Student: The target is the bacterial ribosomal silencing factor RsfS: MKTLDIVETIYFGLLERKAEDITILDVSKVSSVADYFVLAHTNSERGVRALADSILKELKDELSIRIRVEGLSDGDWIVLDLGDILIHIFHRKTRAYFQLESLWEDASIIHIGE

The starting minibinder is: MEKLEEKYIQLYRVLAPHLTEEKIERIFEKGLERFKEEFKDEDEDGGVTEEEYQKFERALERIFKRFERKAKEKEQQ

Tutor: Every structure and every effect on binding here comes from computation, not experiment.

Student: The binder's Leu19 rests on the target's Leu103, its Arg34 hydrogen-bonds to Gln99, and its Lys70 contacts Val33, Gly83 and Leu86 and salt-bridges to Asp81. What is your estimate for methionine in place of Leu19, serine in place of Arg34 and valine in place of Lys70?

Tutor: Binding weakens, by this estimate, and no reliable pose emerges. Valine cannot form that salt bridge, but no single swap can be blamed.

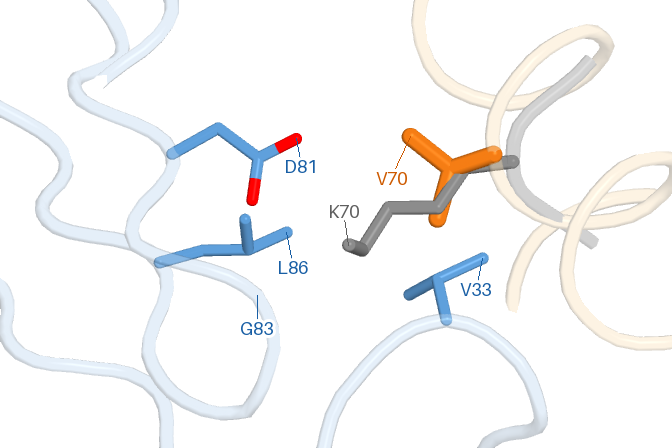
Valine in place of Lys70 near the target's Val33, Asp81, Gly83 and Leu86, with the old side chain gray, the new one orange and target residues blue. Each close-up shows one of several predicted models, with close polar atoms joined by dashes; the text goes by what most predictions agree on, which may be fewer bonds.

Student: Leu4 lies against the target's Tyr97. Does phenylalanine in its place weaken or strengthen binding?

Tutor: Neither; predicted binding is steady. The ring also reaches the target's Phe98, while a hydrogen bond elsewhere is lost. We keep leucine.

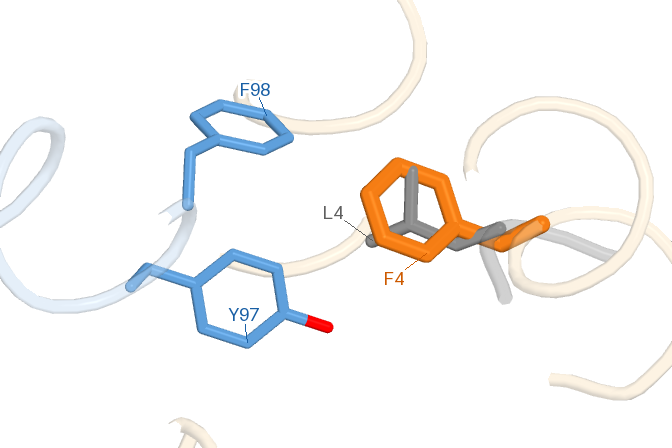
Phenylalanine in place of Leu4, with the target's Tyr97 and Phe98.

Student: The binder's Leu32 also touches Tyr97. Imagine histidine in its place. How would affinity compare?

Tutor: Predicted affinity is comparable. Histidine keeps the contact and hydrogen-bonds to Tyr97, but backbone bonds to the target's Gln99 and Lys93 disappear, perhaps offsetting that. The starting design remains the reference.

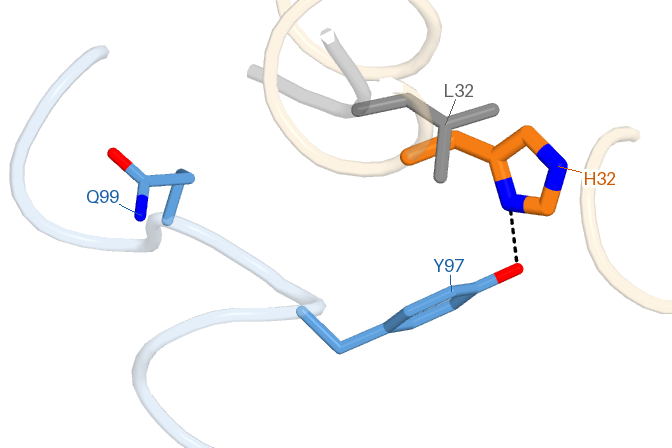
Histidine in place of Leu32, with the target's Tyr97 and Gln99.

Student: Glu38 pairs with the target's Arg92. In helix 3, Ile63 touches the target's Trp77 and Val79, and Phe67 its Val79, Leu86 and His88. Should alanine in place of Glu38, with methionine in place of both Ile63 and Phe67, go into affinity maturation?

Tutor: Yes; predicted binding improves, making this the reference. Ala38 gives up the salt bridge, Met63 adds the target's Glu70, and Met67 settles on its Val33 and Leu86. Flexible methionines may fit these strands better, though the swaps share the credit.

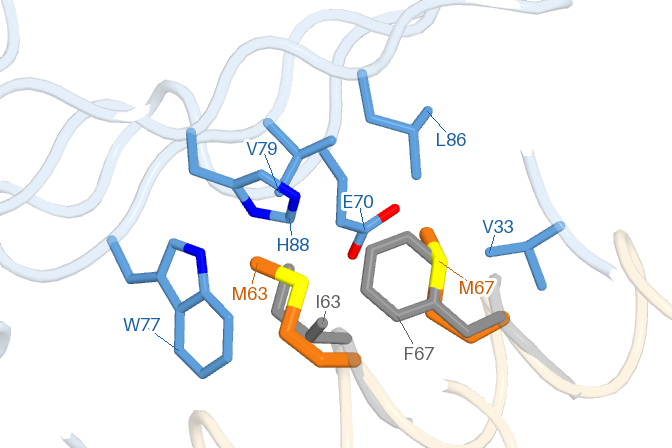
Methionine in place of Ile63 and Phe67, with the target's Val33, Glu70, Trp77, Val79, Leu86 and His88.

Student: Val14 only grazes the target's Ser32 and Val33. With alanine in its place, does the binder hold less or more avidly?

Tutor: Less avidly, in the model. Ala14 has no lasting target contact, and the binder's Leu11 leaves the target's Trp77. Valine may support the packing around it.

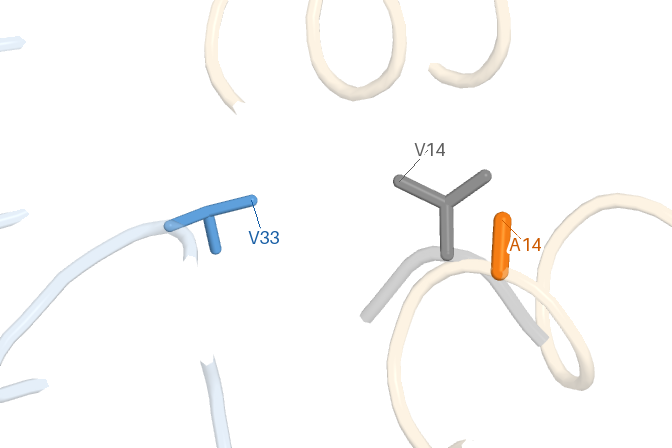
Alanine in place of Val14, beside the target's Val33.

Student: In helix 2, Arg34 brushes the target's Gln99 and Ser102, Phe35 meets Lys93, Ala96 and Tyr97, and Phe39 meets Ala96. Is binding lower or higher with lysine in place of Arg34, tyrosine in place of Phe35 and leucine in place of Phe39?

Tutor: Lower, as predicted. Lys34 reaches Ala96, but Tyr35 and Leu39 both leave it, and the binder's Glu52 loses its salt bridge to Lys93. The phenylalanines may cover this target helix better.

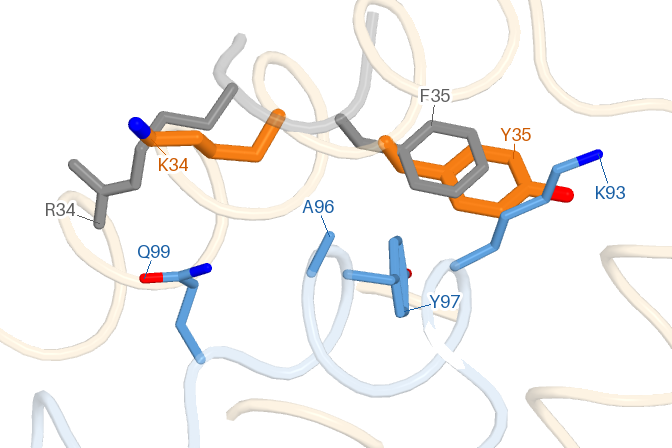
Tyrosine in place of Phe35 and lysine in place of Arg34, with the old binder overlaid on the new pose, near the target's Lys93, Ala96, Tyr97 and Gln99.

Student: Back to Val14, at the edge of the target's Ser32 and Val33. What is your estimate for threonine in its place?

Tutor: It weakens binding, by this estimate. The faint contacts persist, so they don't explain it. Alanine is smaller and threonine more polar, suggesting that valine's nonpolar bulk matters.

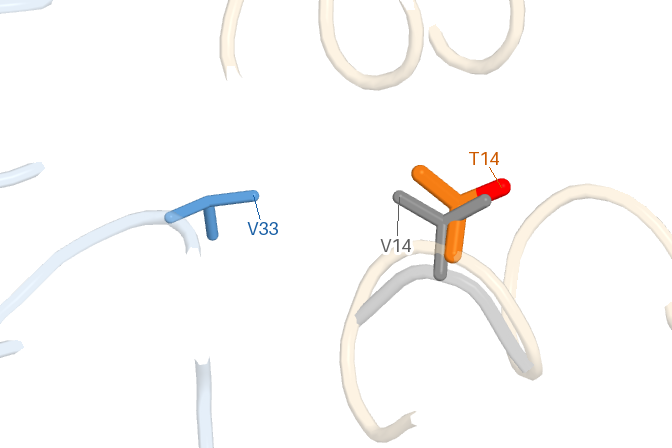
Threonine in place of Val14, beside the target's Val33.

Student: Leu4 touches the target's Tyr97, Pro17 skims its Val30 to Ser32, and Phe56 sits on its Thr94, Tyr97 and Phe98. Do isoleucine in place of Leu4, valine in place of Pro17 and leucine in place of Phe56 weaken or strengthen binding?

Tutor: Together they weaken predicted binding. Ile4 keeps Tyr97, Val17 makes a backbone hydrogen bond to Val30, and Leu56 retains only Tyr97. Helix 2 also loses packing, but the cause can't be assigned to one swap.

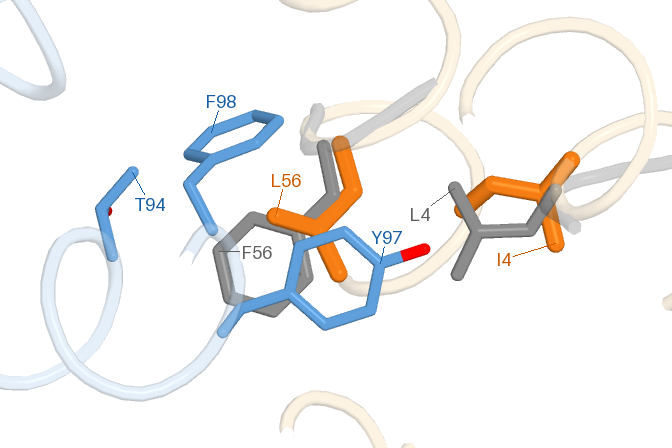
Leucine in place of Phe56 and isoleucine in place of Leu4, with the target's Thr94, Tyr97 and Phe98.

Student: Tyr8 leans on the target's Phe98 and hydrogen-bonds to its backbone. Imagine asparagine in its place. How would affinity compare?

Tutor: Predicted affinity is higher, so this becomes the reference. Asn8 still touches Phe98, without the hydrogen bond, and the binder's Leu15 gains the target's Phe37, Leu100 and Leu103. The smaller residue may let helix 1 settle into that hydrophobic patch.

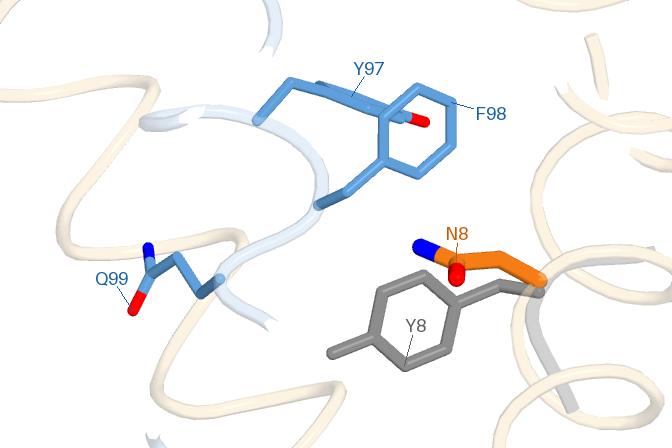
Asparagine in place of Tyr8, with the target's Tyr97, Phe98 and Gln99.

Student: The binder's Lys74 touches the target's Ser32 and Val33 and salt-bridges to its Asp35 and Asp84. Should arginine in its place go into affinity maturation?

Tutor: Optional; predicted binding seems unaffected. Arginine keeps both bridges, hydrogen-bonds to Ser32's backbone and reaches the target's Ala34. Either positive charge appears to serve, and lysine stays.

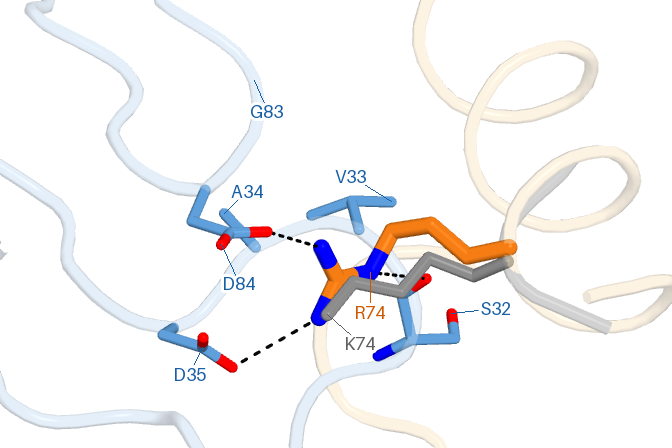
Arginine in place of Lys74, with the target's Ser32, Val33, Ala34, Asp35, Gly83 and Asp84.

Student: Tyr12 bonds to the target's Phe98 backbone and touches Leu103, His18 touches its Val30, and Leu32 now hardly meets its Tyr97. With asparagine in place of both Tyr12 and His18, and valine in place of Leu32, is binding less or more avid?

Tutor: Far less avid, by prediction. Asn12 barely reaches the target, Asn18 bonds to the target's Lys29 backbone, and Val32 has no stable contact. Losing tyrosine's reach is a plausible cause, though it isn't isolated.

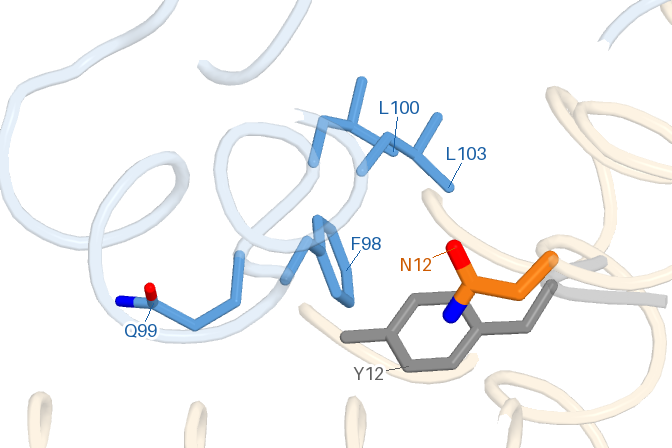
Asparagine in place of Tyr12, with the target's Phe98, Gln99, Leu100 and Leu103.

Student: Phe56 now contacts the target's Lys93, Thr94, Tyr97 and Phe98. Is binding lower or higher with glutamine in its place?

Tutor: Much lower, in the model. Glutamine hydrogen-bonds to Thr94 and still touches both rings, but helix 1 loses packing. A polar amide probably suits this aromatic surface poorly.

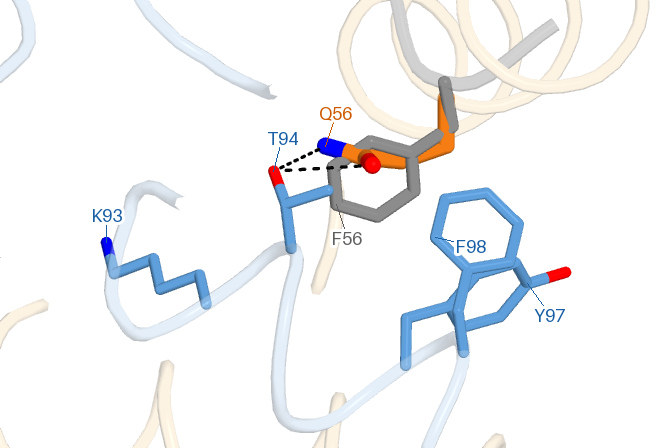
Glutamine in place of Phe56, with the target's Lys93, Thr94, Tyr97 and Phe98.

Student: The binder's Ala71 lightly touches the target's Ser32 and Val33. What is your estimate for proline in its place?

Tutor: It weakens binding, by this estimate. Proline only brushes Ser32, and contacts with the target's Trp77, Ser102 and Trp104 are lost elsewhere. Lacking a backbone amide hydrogen, it may distort helix 3.

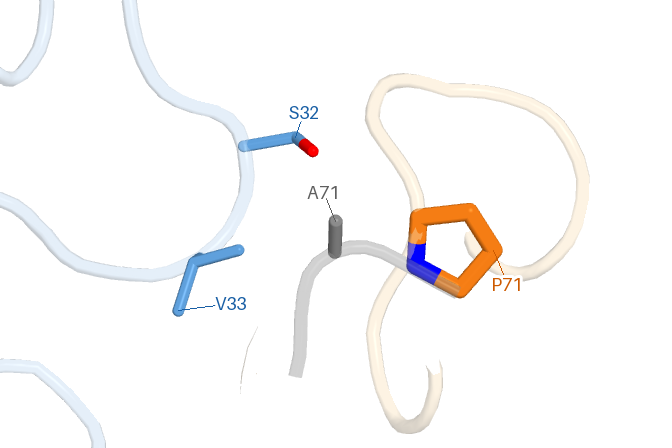
Proline in place of Ala71, with the target's Ser32 and Val33.

Student: Leu15 nestles among the target's Phe37, Leu100, Leu103 and Trp104. Does valine in its place weaken or strengthen binding?

Tutor: It greatly weakens predicted binding, leaving no trustworthy pose to inspect. Shorter and branched near the backbone, valine probably cannot fill that patch.

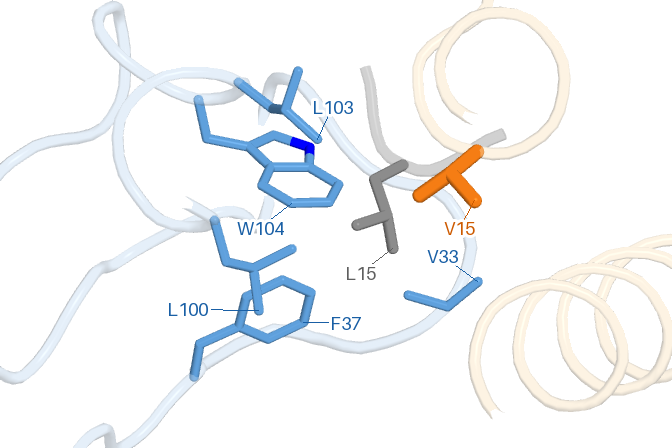
Valine in place of Leu15, with the target's Val33, Phe37, Leu100, Leu103 and Trp104.

Student: Arg66 touches the target's Glu70 and salt-bridges to its Asp81, but also lies against its Arg68. Imagine tyrosine in place of Arg66. How would affinity compare?

Tutor: Predicted affinity is higher, and this becomes the reference. Tyrosine lies against Glu70 and Asp81 and hydrogen-bonds to the latter. It likely relieves repulsion from Arg68 while keeping a polar link.

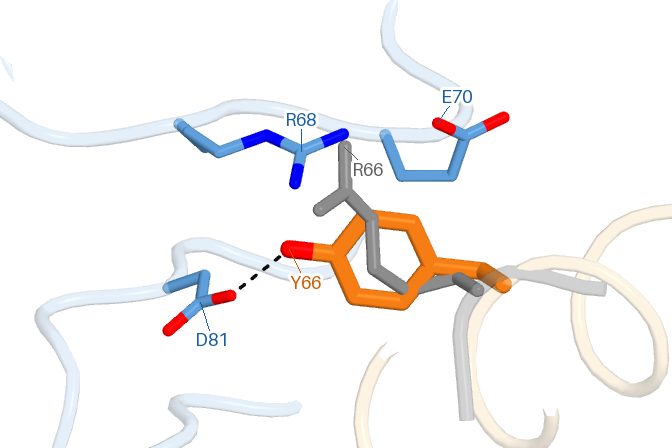
Tyrosine in place of Arg66, with the target's Arg68, Glu70 and Asp81.

Student: Phe56 still covers the target's Lys93, Thr94, Tyr97 and Phe98. Should leucine in its place, alone this time, go into affinity maturation?

Tutor: Yes; it boosts predicted binding and gives a new reference. Leucine keeps all but Lys93, and the binder's Met63 gains the target's Ile78. A compact hydrophobe may seat helix 3 better. The earlier loss with this swap could reflect its companions or the different background.

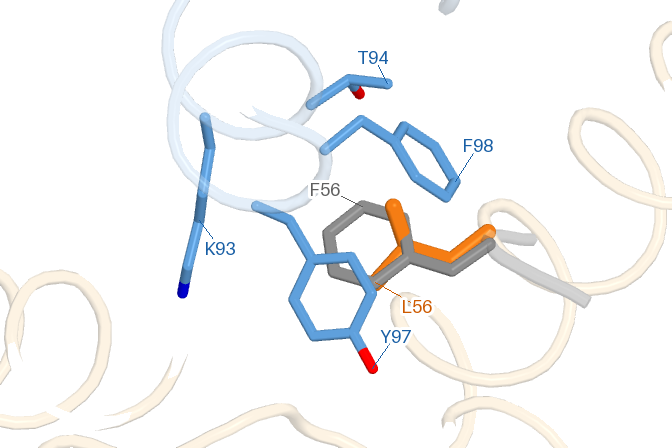
Leucine in place of Phe56, with the target's Lys93, Thr94, Tyr97 and Phe98.

Student: Ala16 touches the target's Leu103, Arg34 bonds to its Gln99 and Ser102, and Lys74 touches its Val33. With phenylalanine in place of Ala16, glutamate in place of Arg34 and arginine in place of Lys74, is binding less or more avid?

Tutor: Less avid, by prediction. Phe16 spreads over the hydrophobic patch, while Leu15 loses the target's Phe37 and Leu100. Glu34 drops both hydrogen bonds, and Arg74 pairs with the target's Asp35 and Asp84. That arginine was neutral earlier, so crowding by Phe16 or the lost bonds seem likelier causes.

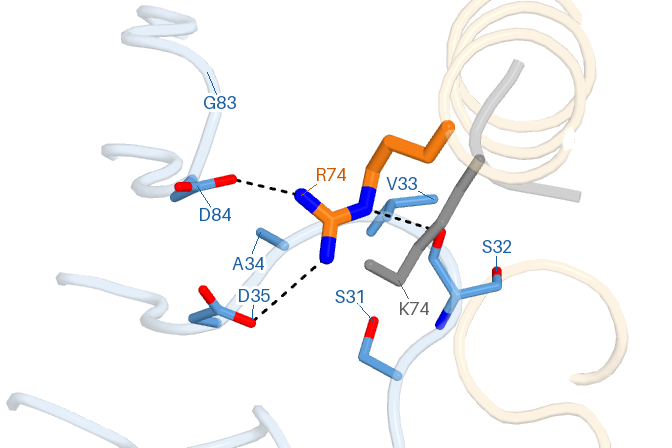
Arginine in place of Lys74, with the target's Ser31 through Asp35, Gly83 and Asp84.

Student: Leu15 contacts the target's Phe37, Leu100 and Leu103, Phe39 its Lys93 and Ala96, and Leu60 its Phe98. Is binding lower or higher with isoleucine in place of Leu15, lysine in place of Phe39 and histidine in place of Leu60?

Tutor: Far lower, as computed. Ile15 keeps Phe37 and makes backbone bonds to the target's Ser31 and Ser32, but loses both leucines. Lys39 touches only the like-charged Lys93, and His60 stays on Phe98. Isoleucine branches as valine does and may fit as poorly, though all three swaps could contribute.

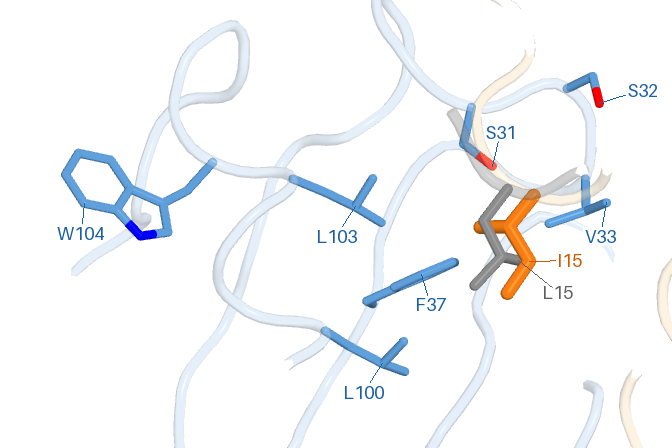
Isoleucine in place of Leu15, with the target's Ser31, Ser32, Val33, Phe37, Leu100, Leu103 and Trp104.

Student: Which design is best overall?

Tutor: The one carrying Asn8, Ala38, Leu56, Met63, Tyr66 and Met67. Its modelled interface is confident, and it is predicted to bind far better than the start: MEKLEEKNIQLYRVLAPHLTEEKIERIFEKGLERFKEAFKDEDEDGGVTEEEYQKLERALERMFKYMERKAKEKEQQ

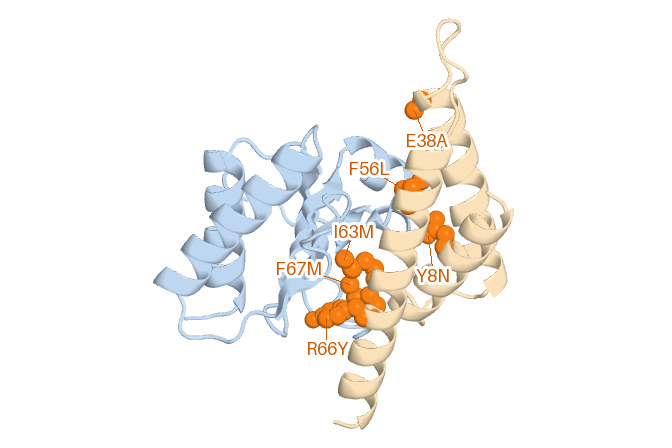
The final complex, with the target pale blue, the binder pale orange and side chains that differ from the start as orange spheres.

Student: What does this target want from a binder?

Tutor: The predictions favor well-fitted hydrophobic side chains: leucine at binder position 15 for the target's Phe37, Leu100 and Leu103, and leucine at 56 for its Tyr97 and Phe98. They favor asparagine over tyrosine at 8, valine at 14, and a neutral hydrogen-bonding tyrosine at 66, between the target's Arg68 and Asp81.

With support only from combined swaps, they favor methionines at 63 and 67 over the target's strands, and keeping the binder's Tyr12, Arg34, Phe35, Phe39 and Lys70. Positions 4, 32 and 74 tolerate some change.

They argue against valine and probably isoleucine at 15, glutamine at 56, proline in helix 3, and accepting a new hydrogen bond at the cost of hydrophobic packing.